Reading a nanobody interface, mutation by mutation

The target, a YbaB/EbfC DNA-binding family protein from Pilimelia: MRSSGGRDADRALAARVDGTYARFQRIREGAEALRRELSSLRVSVSSPDACVRATVDARGRLVDLHLDGSRCVGIDPAILARLITATVGEAAAQATAQVRSHVAAQLPESPAAPDLLADGDASGLLGRYAPGGPHSAGGRP

The starting nanobody: DVQLQASGGGSVQAGGSLRLSCVASQNDISDYILGWYRQVPGSQRERVALIFGSHTAYAGSVEGRFTISRDNAKNSIYLQMNNLKPEDSAVYYCRAFNFGDYWGQGTQVTVSS

The site includes a helical stretch of the target, with A78, I79, R82, L83, T85, A86, G89 and E90. Beside it lie R71 and the loop residues P48, D49 and V73 to D76. Both chains are numbered sequentially, without an antibody numbering scheme. All structures and binding effects here are computed, and none is measured.

Each design is made from, and compared with, the baseline, meaning the best design so far. Mutations are always in the binder, and the residues they contact belong to the target.

Design 1. The starting nanobody has no reliable modelled pose, so H55 in CDR2 has no known partners. What does H55→M do?

Prediction: This is a poorer predicted binder, and the baseline stays. The pose remains uncertain, so contacts cannot explain the difference.

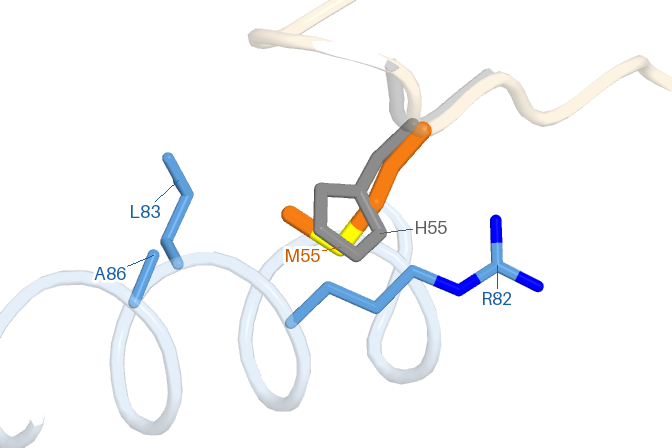
H55→M near target R82, L83 and A86, with the old binder laid onto the new pose; in close-ups, old side chains are gray, new ones orange and target residues blue. Each close-up shows one of several predicted models, with close polar atoms joined by dashes; the text goes by what most predictions agree on, which may be fewer bonds.

Design 2. Still without contacts to go on, what follows from I33→L in CDR1 with F52→W, H55→K and A57→T in CDR2?

Prediction: The modelled interface improves, and all four mutations enter the baseline. A definite pose appears, with L33 against R82 and L83, W52 against A78, I79 and R82, and K55 against D76 and I79. T57 meets I75 and hydrogen-bonds to the backbone of D76. Leucine and tryptophan plausibly suit the helix's nonpolar surface, which includes the stem of R82, but no single mutation can take the credit.

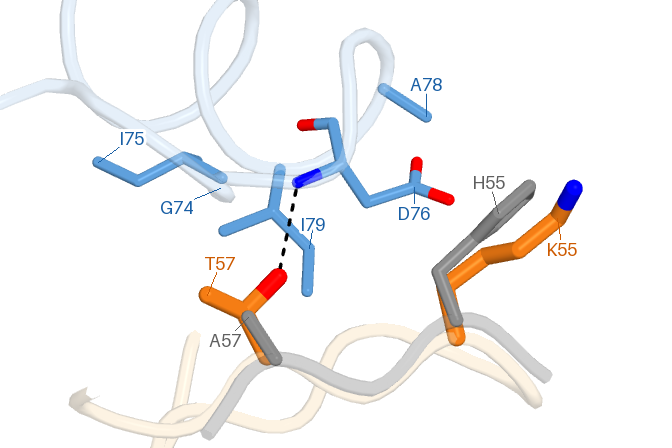
H55→K and A57→T beside target G74, I75, D76, A78 and I79.

Design 3. L33 rests on R82 and L83, and F97 in CDR3 on L83, A86 and T87. How does L33→G with F97→L fare?

Prediction: It comes out far behind in the prediction, with no dependable pose, and is dropped. Glycine removes the side chain at 33 altogether, which may leave a gap over the helix, though F97→L could also contribute.

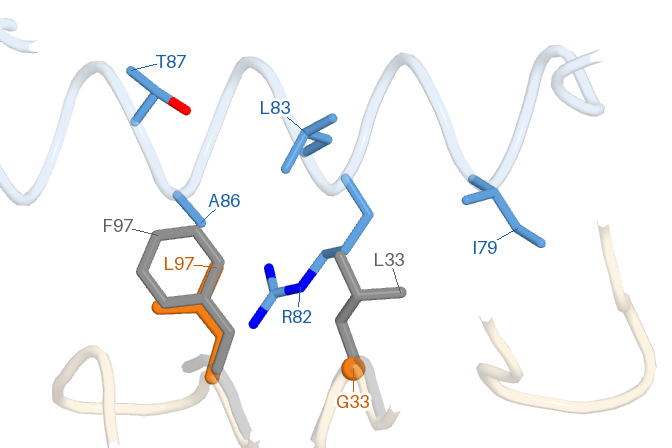
F97→L and L33→G laid onto the earlier pose, near target I79, R82, L83, A86 and T87.

Design 4. What if F97→D alone puts a charge where the ring touches L83, A86 and T87?

Prediction: Predicted affinity increases, and D97 is kept. It forms a salt bridge with R82, and a hydrogen bond to that residue through its backbone. Elsewhere, binder T57 gains contact with I79 and a hydrogen bond to the G74 backbone, and F99 reaches T85. Pairing with the positive arginine probably repays the loss of the ring.

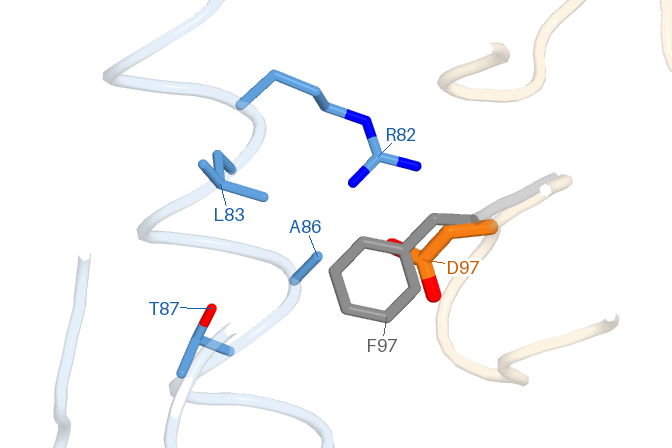
F97→D with target R82, L83, A86 and T87.

Design 5. In CDR3, R95 lies against P48, and F99 against T85 and G89. What comes of R95→T and F99→M?

Prediction: The pair makes a better predicted binder and joins the baseline. T95 only grazes P48 and M99 only grazes E90, while the binder's framework R45 now meets P48. The extra contacts that T57 just gained disappear, as does the D97 backbone hydrogen bond. The contacts do not readily explain the gain.

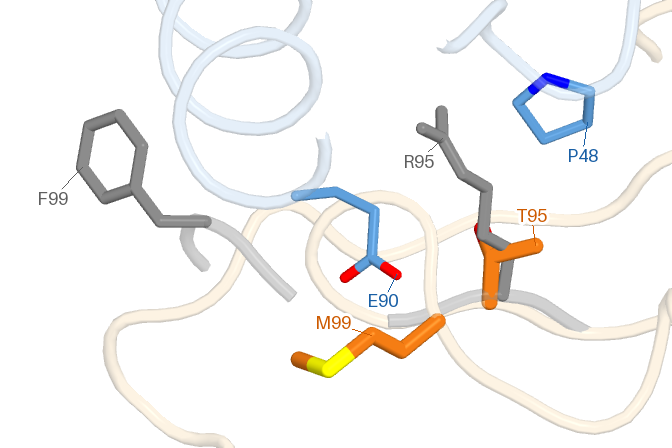
F99→M and R95→T near target P48 and E90, with the old binder laid onto the new pose.

Design 6. W52 covers A78 and R82, while T57 touches I75 and bonds to the D76 backbone. D97 pairs with R82 and touches A86, and N98 brushes V45 to P48, A86, T87 and E90. What happens with W52→Y, T57→S, D97→L and N98→K?

Prediction: The modelled interface deteriorates, so the baseline holds. Y52 loses A78, S57 keeps its hydrogen bond but loses I75, and L97 cannot form the salt bridge. K98 gains a backbone-to-backbone hydrogen bond with A86 and binder W103 reaches P48, but binder D101 sits near the like-charged E90. Thinner packing and less favorable charges may share the blame.

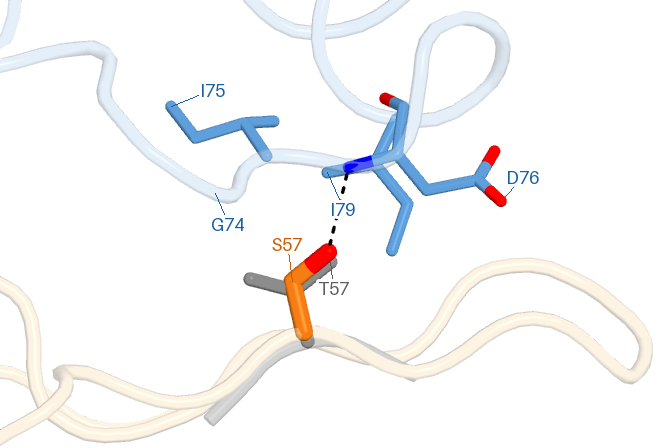
T57→S beside target G74, I75, D76 and I79.

Design 7. L50 in CDR2 sits against I79. What is the effect of L50→Y?

Prediction: Predicted affinity decreases sharply, and the baseline keeps its leucine. No reliable pose is found. The larger ring may not fit with the rest of the binder arranged as it is.

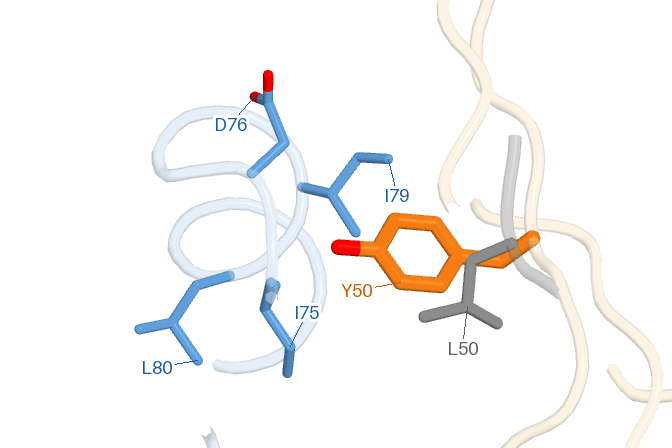
L50→Y laid onto the earlier pose, near target I75, D76, I79 and L80.

Design 8. D31 in CDR1 brushes R82, L33 contacts R82 and L83, K55 contacts D76 and I79, and T57 holds I75 and the D76 backbone. How do D31→E, L33→I, K55→A and T57→H do together?

Prediction: They give a much poorer predicted binder and are discarded. The E31 backbone bonds to R82, I33 trades L83 for I79, and A55 retains its neighbors. H57 still touches I75 but bonds to the backbone of G74 instead of D76, and binder R45 leaves P48. Losing L83, or the positive charge near D76, could matter, but neither change is isolated.

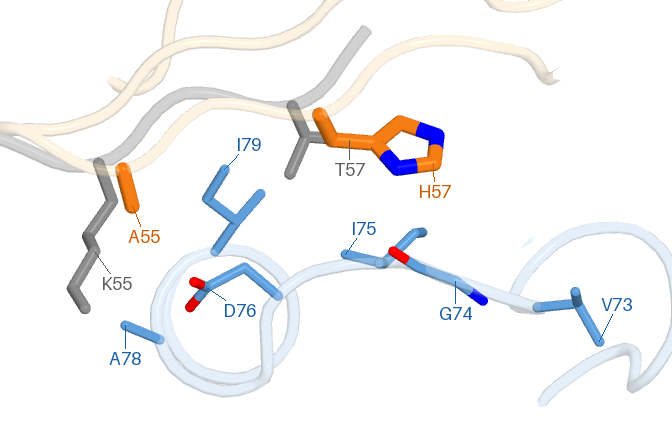
T57→H and K55→A with target V73 to D76, A78 and I79.

Design 9. L50 touches I79, N98 skims V45 to P48, A86, T87 and E90, and D101 in CDR3 has no steady partner. What about L50→Y with N98→K and D101→P?

Prediction: This design comes out ahead in the prediction and becomes the baseline. The pose shifts: Y50 spans I79 and L83, K98 lightly touches T85 and A86, and P101 lies against P48. In the binder's framework, W103 also meets P48 and Y37 hydrogen-bonds to the D49 backbone. M99 reaches G89, while the R45 contact with P48 and the D97 salt bridge are lost.

The same tyrosine did badly alone, so its effect depends on the accompanying mutations. Perhaps the shifted pose makes room for it, and removing D101 may ease repulsion from an acidic part of the target.

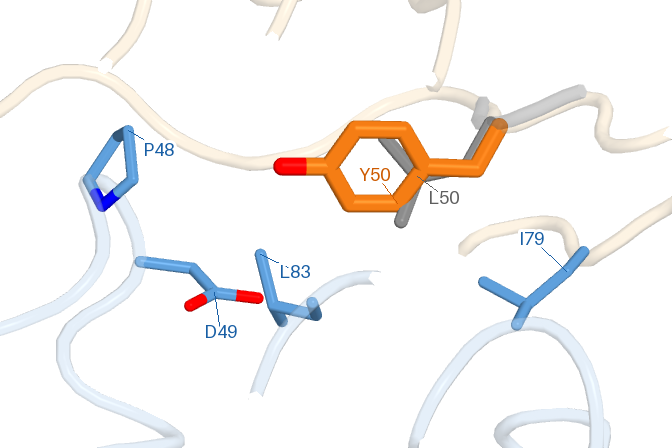
L50→Y with target P48, D49, I79 and L83.

Design 10. Y50 spans I79 and L83. T56 in CDR2 just brushes D76 and I79, as G100 in CDR3 does A86 and E90. What do Y50→W, T56→M and G100→Y bring?

Prediction: The modelled interface deteriorates greatly, and none is kept. W50 adds D49 and I75 to its contacts, while M56 and Y100 stay marginal. Touching more is evidently not enough. Crowding at 50 or lost glycine flexibility at 100 might be responsible.

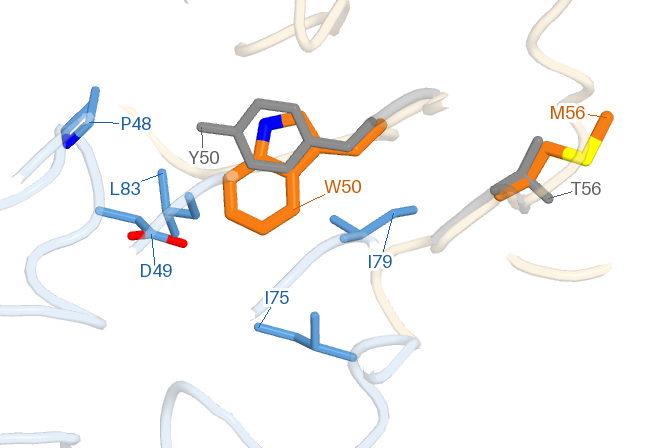
Y50→W and T56→M near target P48, D49, I75, I79 and L83.

Design 11. W52 lies over A78 and R82. How does W52→I compare?

Prediction: It falls far behind in the prediction, so tryptophan stays. I52 touches I79 and R82 but misses A78, and binder Y37 loses its bond to D49. New contacts from binder D31 to R82, L33 to I79 and R47 to D49 do not compensate. This single mutation suggests that the position needs a broad ring, beyond simply being nonpolar.

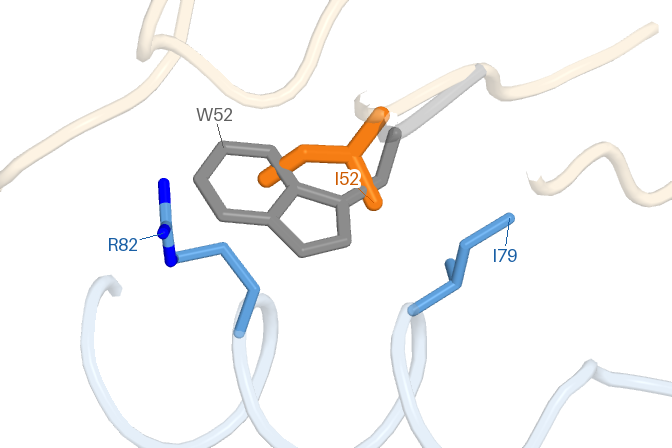
W52→I near target I79 and R82, with the old binder laid onto the new pose.

Design 12. L33 and Y50 share L83 and touch R82 and I79 respectively, while T57 meets I75 and the D76 backbone. What results from L33→Q, Y50→R and T57→Y?

Prediction: A large decrease in predicted affinity leaves the baseline in place, and the pose becomes uncertain. Polar and charged groups probably suit I79 and L83 poorly, and tyrosine may be too bulky at 57.

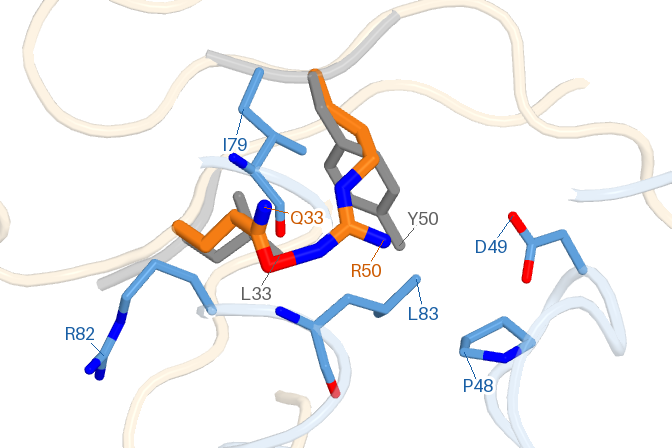
Y50→R and L33→Q laid onto the earlier pose, near target P48, D49, I79, R82 and L83.

Design 13. K98 makes only glancing contact with T85 and A86. What does K98→F change?

Prediction: The result is a poorer predicted binder, and lysine is retained. F98 presses against V45 to P48, A86, T87 and E90. New hydrogen bonds link binder Q44 to R71, R47 to the V73 backbone and Y50 to D49, but Y37 loses its D49 bond and M99 leaves G89. The ring may pull the binder away from a better arrangement.

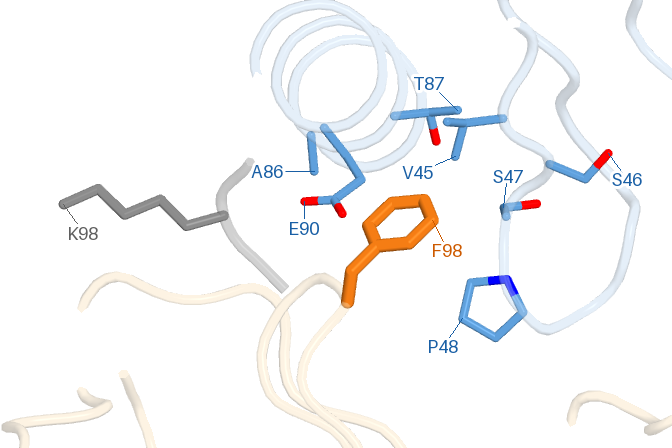
K98→F with target V45 to P48, A86, T87 and E90, the old binder laid onto the new pose.

Design 14. Y50 covers I79 and L83, and W52 covers A78 and R82. D97 now only brushes L83 and A86, and G100 brushes A86 and E90. Where do Y50→A, W52→Y, D97→E and G100→D lead?

Prediction: The design lands far behind in the prediction, without a trustworthy pose, and is set aside. Shrinking both aromatic residues probably removes important packing, and D100 could repel E90.

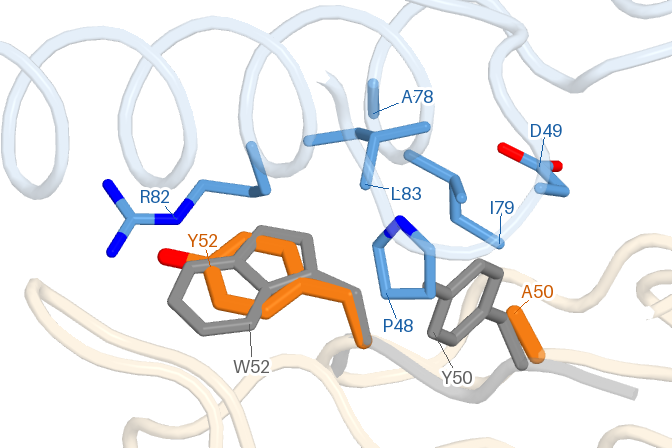
W52→Y and Y50→A near target P48, D49, A78, I79, R82 and L83.

Design 15. Y32 in CDR1 has no steady contact with the target. What is the effect of Y32→F?

Prediction: Predicted affinity is about the same, and the baseline stands. F32 also lacks a steady partner, so the hydroxyl appears to matter little here.

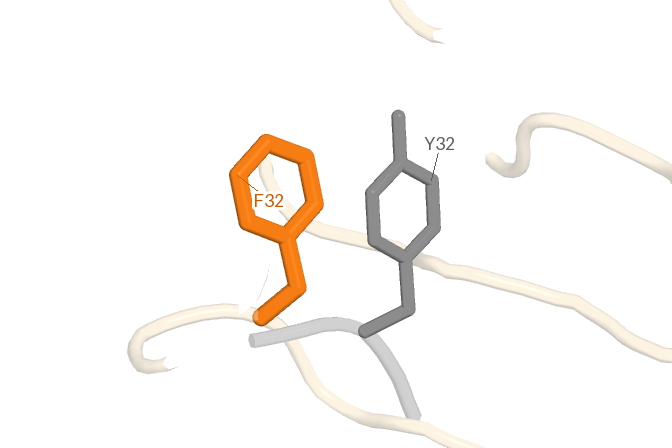
Y32→F, with no target residue close enough to draw.

Design 16. L33 contacts R82 and L83, Y50 contacts I79 and L83, and G100 lightly meets A86 and E90. How do L33→W, Y50→K and G100→F fare?

Prediction: This is a far poorer predicted binder with no settled pose, and it is not adopted. Extra bulk at 33 or 100 may obstruct the fit, and lysine brings a charge to a nonpolar patch.

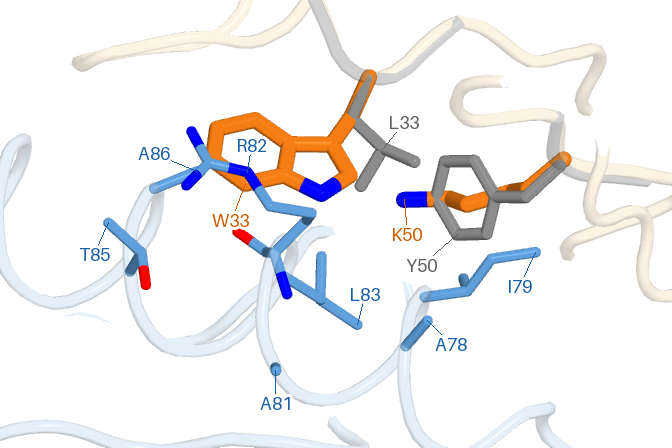
L33→W and Y50→K laid onto the earlier pose, near target A78, I79, A81, R82, L83, T85 and A86.

Design 17. I29 in CDR1 makes no lasting contact with the target. What does I29→L do?

Prediction: The modelled interface is essentially unchanged, and I29 stays. L29 makes no lasting contact either, as might be expected of a conservative swap outside the interface.

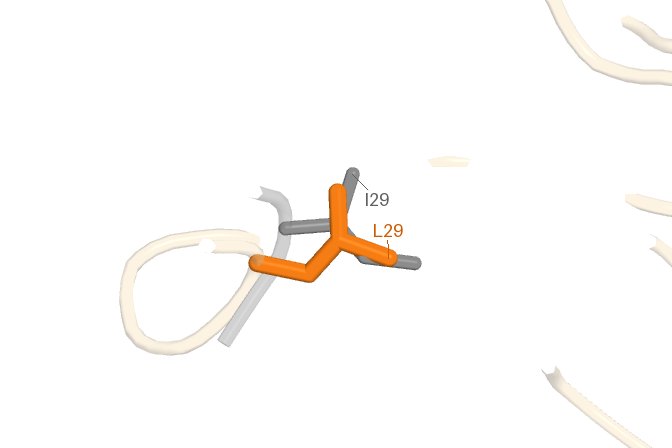
I29→L, with no target residue near enough to show.

The best overall is design 9, a far better predicted binder than the start, with a confidently modelled interface. It carries I33→L, L50→Y, F52→W, H55→K, A57→T, R95→T, F97→D, N98→K, F99→M and D101→P.

Its sequence: DVQLQASGGGSVQAGGSLRLSCVASQNDISDYLLGWYRQVPGSQRERVAYIWGSKTTYAGSVEGRFTISRDNAKNSIYLQMNNLKPEDSAVYYCTADKMGPYWGQGTQVTVSS

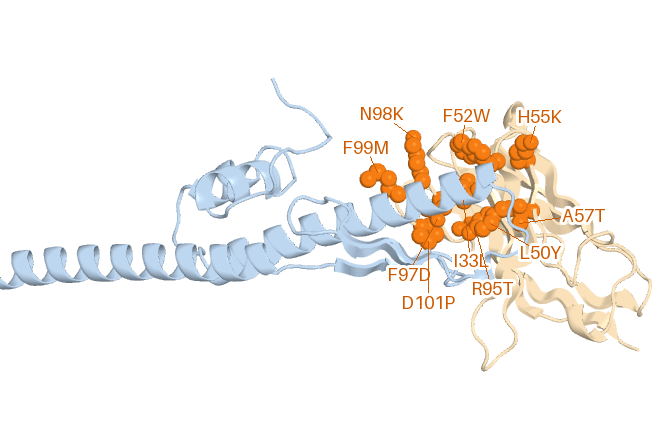
The final complex, with the target pale blue, the binder pale orange and side chains that differ from the start as orange spheres.

For this target, the predictions favor covering A78, I79, R82 and L83 with leucine at binder position 33, tyrosine at 50 and tryptophan at 52. The evidence is most direct for the large ring at 52, while tyrosine at 50 is favored only alongside K98 and P101. Next to this patch, K55 lies against D76 and I79, and the small T57 combines contact with I75 and a hydrogen bond to the D76 backbone.

Around target P48 and D49, the favored design places the rings of P101, W103 and Y37, with Y37 bonding to the D49 backbone. The binder's framework R47 supplies a positive charge for a salt bridge with D49, touches I75 and bonds to the R71 backbone. M99 contacts G89 farther along the helix. Aspartate is favored over phenylalanine at 97, although its salt bridge does not survive in the final pose.

The predictions argue against isoleucine at 52 and phenylalanine at 98. They also discourage replacing L33 or G100, or putting a charged, tiny or still larger residue at 50, though those changes appear only in combinations. Conservative swaps at 29 and 32 make little predicted difference.